Client: The target is low molecular weight phosphotyrosine protein phosphatase, from Arthropoda.

Target sequence: MSNTKKKALFICLGNICRSPIAEGVFQKTVNDLNLGDEWEIDSAAIGGWHVGNPPDWRALDTLKKHNVPYNNHARQITAADFNYYDYIFGMDEANMKDLNKRAPKDSKAKLLLFGDFDPQGDRIIRDPYYDSDSKGFEKCYEQSVRCSKGFLEHIQKEEK

Starting binder: SLEERLEKLIEKAEKGKIPDKEFALAMVAVFFMIAEKAFDKLPEKKQKEYQKFSPEKYEKLQKDREGKNAAKILKEMLDFLKKLLQ

Modelled complex:
């Protein structure tokens, strides 16, 4: 019980743009707080069309620029994930709709919009996949940093 | 037909009549949206073919700074999409 890690899963449509950034940033954030041993963190996709692929090169460049390690590959969310993870984060309202539709009746995971934890109130992490440049990826990184910190503050209050 | 319109667009790109790389990226996005809507109905073999093909071509187009290969990449994607949806 007390030895069990908290488990977070970051979800976007394809698991090559937004959720890899959120995953890497959250992992770095908990590591920087000396909480890395208390968390298990992963990401996955709603859709299957990128399964097995590395993140978009712009996501990897953004993470590298900010010294965030990342070496994971895309996978698709499964029904078992809803009972394995404590927290499952969507990036936008479409993700949340899909997550609620897919969740088994006996799901234990809390399904959360990651952007709800942004102290600046920027609730939606927009899909930058079809952008012509990397600006949307940089914004996703910035939002992920704020949301990671905001979420961790939120759960620290709940643990009191 | 959609195929005829896409082939005409590719011909314009080959002749340098498409404004820039941004237009080519928009057309590739349309290709991906069509394929993604069809993906779950595809046989597993075609699903795996799509998963290998799509990111390679999209990345190549995005890294093509002057758009020199835009028409070739669009043609390859059109041919792939036709085979995927058979």

Consultant: Every structure and outcome here is a computed prediction, plausible but not checked by experiment.

Client: What does F32L do? The binder's F32, on helix 2, rests against the target's Y129 and Y130.

Consultant: This mutant scores far below the starting design, which remains the running best. It has no reliable placement on the target. Leucine is hydrophobic too, but probably cannot replace a flat ring against two tyrosines.

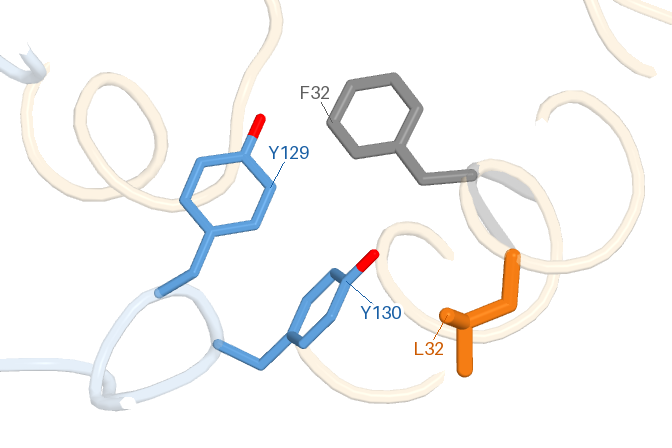
F32L overlaid near target Y129 and Y130, with the old side chain gray, the new one orange and target residues blue. Dashes in these pictures mark polar contacts in a single prediction; a bond that most other predictions lack is treated as absent in the text.

Client: And Q62I? The binder's Q62, on helix 3, lies against target W57.

Consultant: It scores far below the running best, with no dependable docking. Isoleucine branches near the backbone and may fit beside W57 less easily than a flexible, polar glutamine.

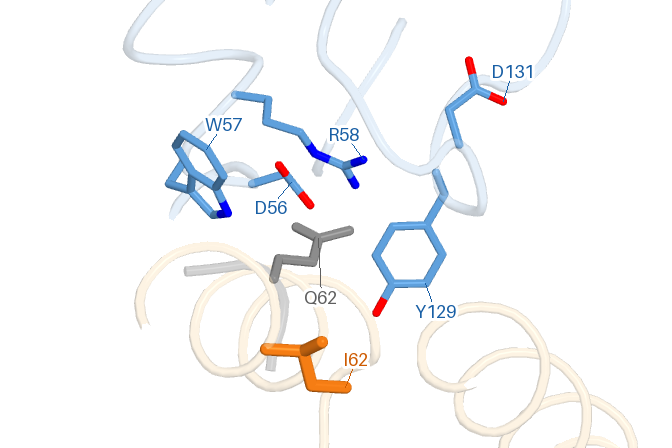
Q62I overlaid near target D56, W57 and R58.

Client: What about E22A/A29L/E36L/Y58F? On helix 2, E22 hydrogen-bonds to target S132, A29 touches target Y130, and E36 hydrogen-bonds to target W49 and Y130. On helix 3, Y58 bonds to the backbone of target Y129.

Consultant: Together they score far below the running best, and the binding mode is uncertain. Three mutations remove hydrogen-bonding groups while A29L adds bulk, so no single cause can be identified.

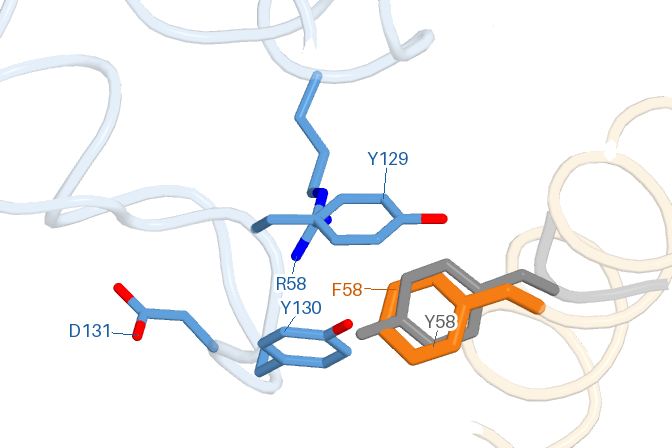
Y58F overlaid near target Y129 and Y130.

Client: How does F39A fare? F39, on helix 2, covers target G48 and W49.

Consultant: It scores far below the running best and cannot be placed with confidence. Alanine likely leaves bare the surface that the ring covers.

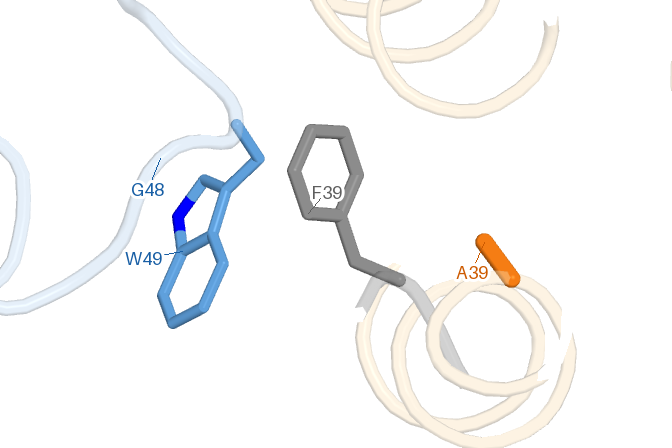
F39A overlaid near target G48 and W49.

Client: And E22I/F32Y/E36K/Q51M? Besides the three helix 2 positions already described, it changes Q51 on helix 3, which touches target W49 and hydrogen-bonds to target N53 and the G48 backbone.

Consultant: This scores far below the running best, without a trustworthy complex. Lost hydrogen bonds or the charge reversal at binder position 36 could contribute, but neither is isolated.

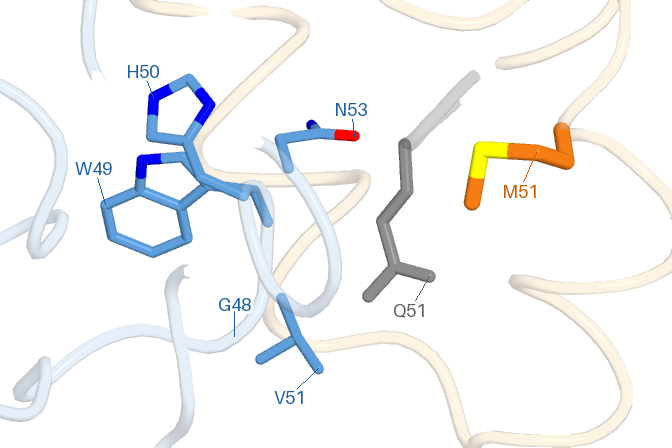
Q51M overlaid near target G48, W49 and N53.

Client: What if Q62, against target W57, takes the mutation Q62D?

Consultant: The mutant scores below the running best, a smaller drop than with isoleucine, and its placement is again unreliable. Both replacements have less reach than glutamine, so length may matter.

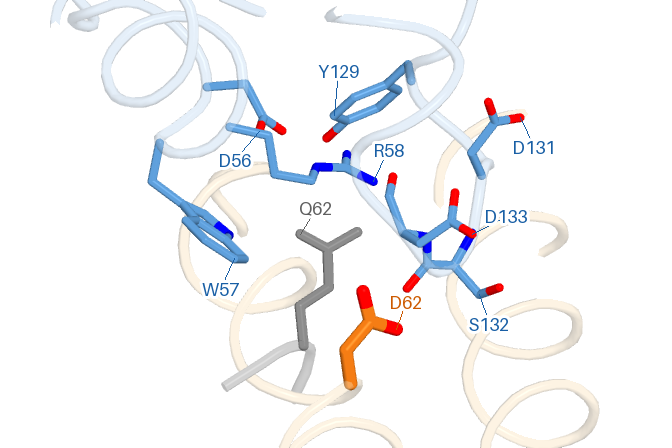
Q62D overlaid near target D56, W57 and R58.

Client: How about L25V? L25, on helix 2, touches target S132.

Consultant: It scores far above the starting design and becomes the running best. The binder shifts, with V25 only grazing target R58 and D131. Binder F32 trades target Y130 for H50, binder Q51 reaches target V51, and binder S54 hydrogen-bonds to target N53. The bonds from E22 to target S132 and from E36 to target W49 disappear. The gain probably reflects this new seating more than valine's own contacts.

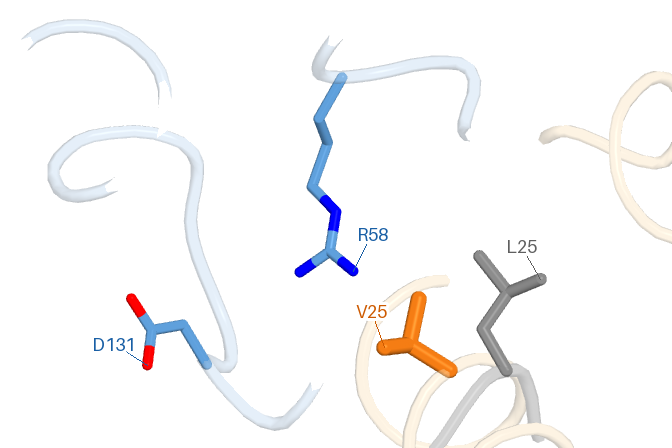
L25V near target R58 and D131, with the old binder laid onto the new pose.

Client: With L25V carried forward, what does V28E do? V28, on helix 2, just brushes target Y129.

Consultant: The result scores far below the running best, with no convincing docking. Even a lightly touching position may be too enclosed for a charge that needs water around it.

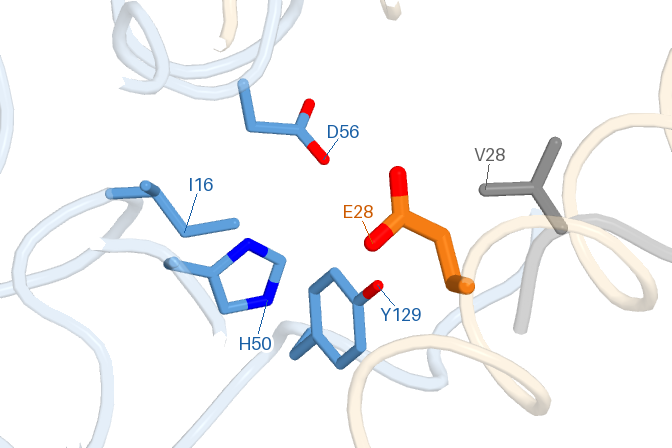
V28E overlaid near target H50, D56 and Y129.

Client: And A29F/E36W/F39M/P55S? A29 meets target Y130, E36 touches target W49 and bonds to Y130, F39 covers target G48 and W49, and P55, on helix 3, sits on target G52.

Consultant: That combination scores far below the running best and has no clear placement. The new rings may crowd the interface, though losing F39 or P55 could matter too.

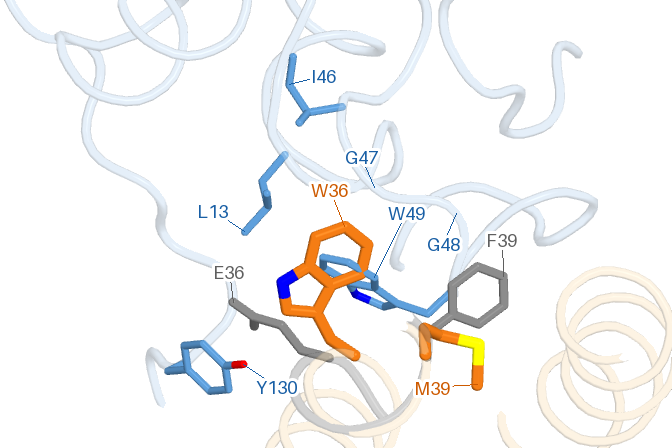
E36W/F39M overlaid near target G48, W49 and Y130.

Client: What of E36F/F39N/P55L/Y58K? It changes three of those positions, plus Y58, which now lies against target N53 and P54.

Consultant: It scores far below the running best, leaving the complex uncertain. Replacing the rings of F39 and Y58 with polar side chains plausibly costs packing, but the four effects cannot be separated.

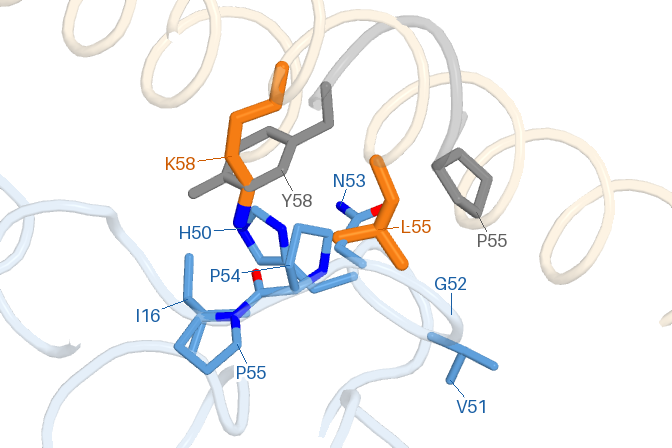
P55L/Y58K overlaid near target G52, N53 and P54.

Client: How does M33K do? M33, on helix 2, leans on target Y130.

Consultant: It scores about level with the running best and is not kept. K33 still touches target Y130, its hydrocarbon stretch presumably standing in for methionine.

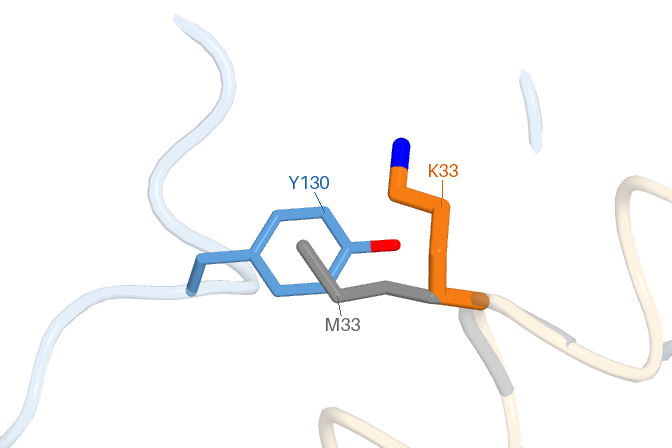
M33K beside target Y130.

Client: And K21Y/F32I/E36V/Q62T? K21, on helix 2, touches target W57, F32 meets target H50 and Y129, and E36 contacts target W49 and Y130. Q62 rests on target D56 and W57, bonding to the target backbone at P55 and W57.

Consultant: The mutant scores far below the running best, with no reliable binding mode. Isoleucine, valine and threonine all branch near the backbone, which may cost both reach and helix stability.

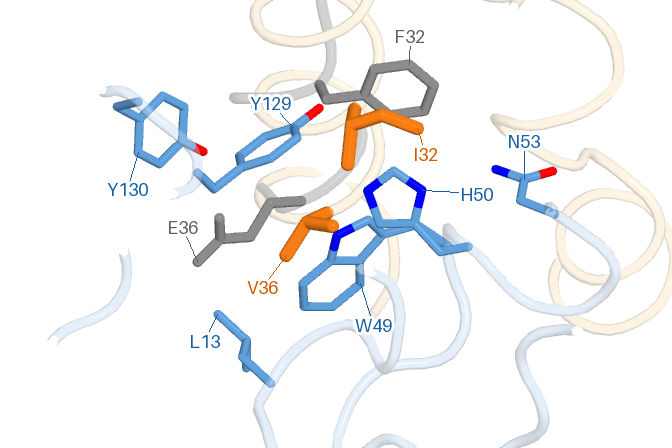
F32I/E36V overlaid near target W49, H50 and Y129.

Client: What about F32Y/A35G/E36K/P55F? F32 and E36 have those same contacts, A35 on helix 2 grazes target W49, and P55 sits on target G52.

Consultant: It scores far below the running best. Y32 contacts target L13, W49, Y129 and Y130, and both Y32 and binder V28 make backbone hydrogen bonds with target Y129. G35 still grazes target W49, K36 touches it but lacks the bond to target Y130, and F55 adds target P54. These contacts don't explain the drop; the charge reversal or a helix-loosening glycine might.

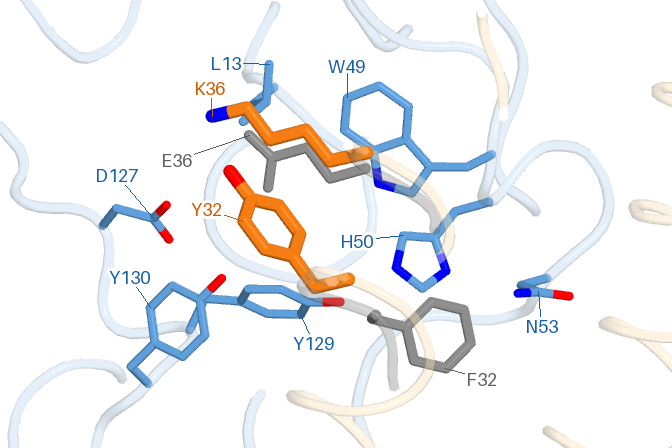
F32Y/E36K near target L13, W49, Y129 and Y130.

Client: And E59F? E59, on helix 3, has no consistent contact with the target.

Consultant: This one scores far below the running best and loses any dependable placement. Contacts offer no explanation, though the site may favor a polar or charged residue.

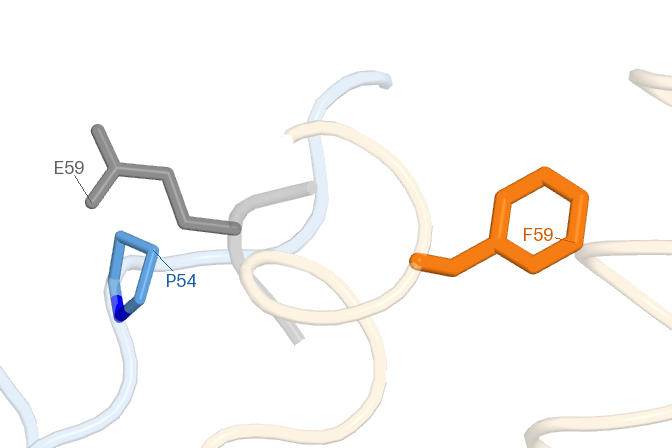
E59F overlaid near target P54.

Client: What does F32Y do alone, where F32 meets target H50 and Y129?

Consultant: It scores about the same as the running best, which stays unchanged. Y32 keeps both contacts. Since leucine fares poorly in the starting design, the ring seems to be what counts. The drop with F32Y/A35G/E36K/P55F therefore likely involves the other mutations.

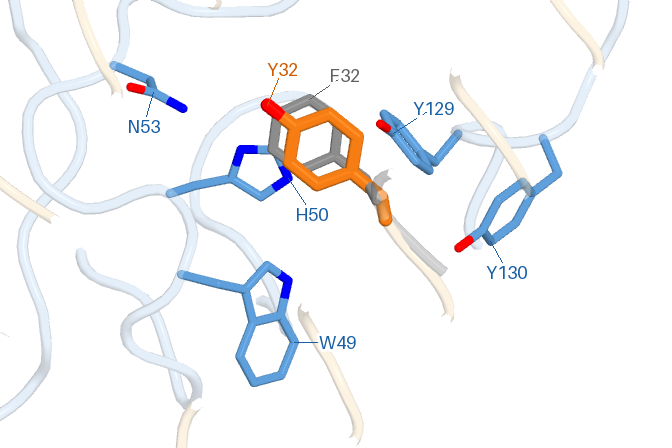
F32Y near target H50 and Y129.

Client: How about V25L/M33K/Y50F/Q51N? V25 grazes target R58 and D131, and M33 touches target Y130. On helix 3, Y50 rests on target W49, while Q51 touches target V51 and bonds to the target's G48 backbone.

Consultant: This mutant scores above the running best and replaces it. The restored L25 now lies against target W57 and R58, so valine is not essential there. F50 and N51 keep their predecessors' contacts, and K33 only brushes target Y130. Hydrogen bonds are lost from E36 to target Y130, S54 to target N53, and Q62 to the target's P55 backbone. Better packing may outweigh those losses, but no one mutation can be credited.

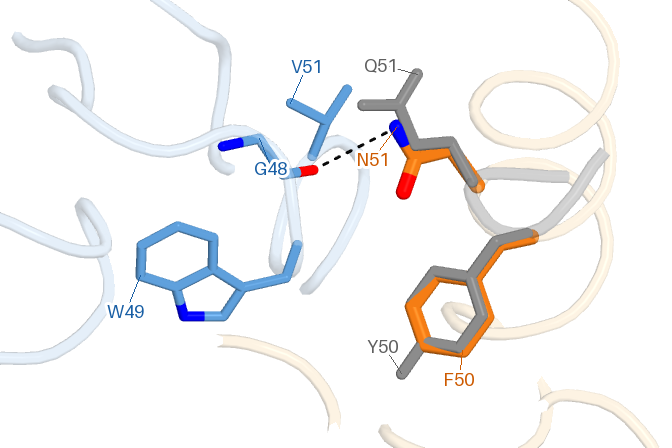
Y50F/Q51N near target G48, W49 and V51.

Client: Building on those four mutations, what does F39E do? F39 still covers target G48 and W49.

Consultant: It scores far below the running best, with no credible docking. As with alanine, the likely cause is losing a broad hydrophobic face against the tryptophan.

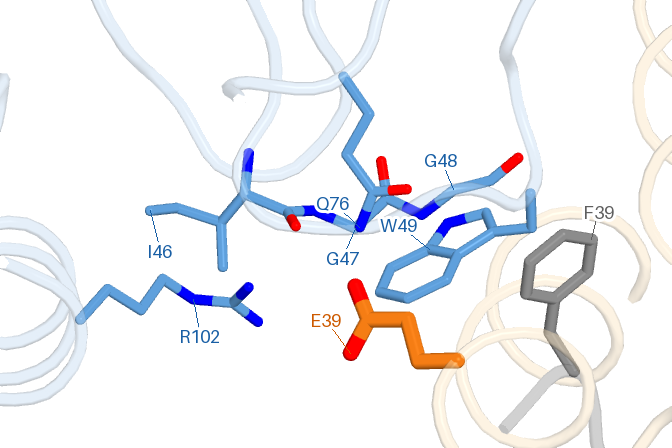
F39E overlaid near target G48 and W49.

Client: And F50L? The binder's F50 also rests on target W49.

Consultant: The mutant scores far below the running best. L50 still touches target W49 and K33 settles onto target Y130, but binder Y58 loses target H50, and binder R65 loses its salt bridge with target D61. A ring at position 50 may help orient helix 3 and the loop beyond it.

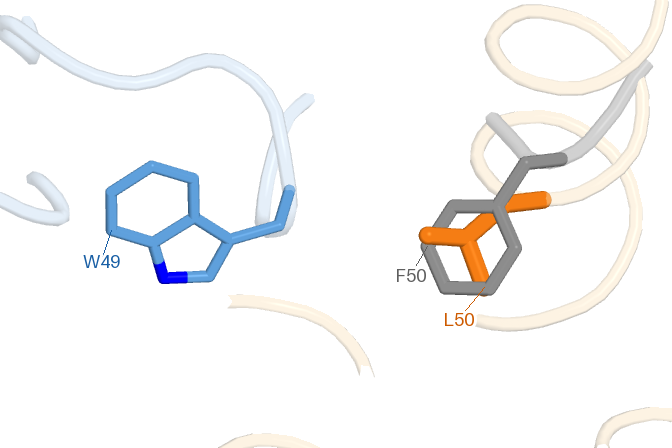
F50L beside target W49.

Client: Which design is best overall?

Consultant: The one carrying M33K/Y50F/Q51N, with position 25 back to leucine. It scores far above the start, and its interface is confidently predicted.

Its sequence: SLEERLEKLIEKAEKGKIPDKEFALAMVAVFFKIAEKAFDKLPEKKQKEFNKFSPEKYEKLQKDREGKNAAKILKEMLDFLKKLLQ

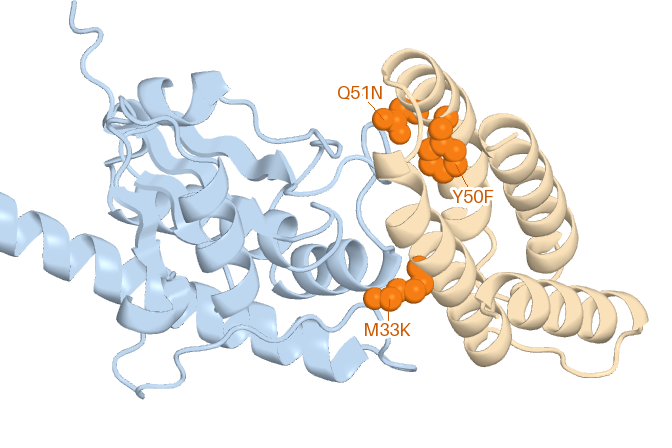
The whole final complex, with the target pale blue, the binder pale orange and side chains that differ from the start as orange spheres.

Client: What does this target want from a binder?

Consultant: The predictions favor aromatic packing around target W49, supplied by binder F39 and F50, with E36 alongside. They also favor phenylalanine or tyrosine at binder position 32, against target H50, and glutamine at 62, reaching target D56 and the W57 backbone.

The best design further sets L25 against target W57 and R58, a small A29 against target Y130, and the N51 amide at the target's G48 backbone. Binder P55, Y58 and E59 line the target loop from H50 to P54, and binder R65 pairs with target D61. Most of these are never changed alone, so their requirements are less certain. Binder position 33 accepts methionine or lysine.

The predictions disfavor removing the binder's rings at 32, 39 or 50, shortening Q62, or placing glutamate at 28 or phenylalanine at 59. Every mutant replacing E36 also scores far below its running best, though always with other mutations present.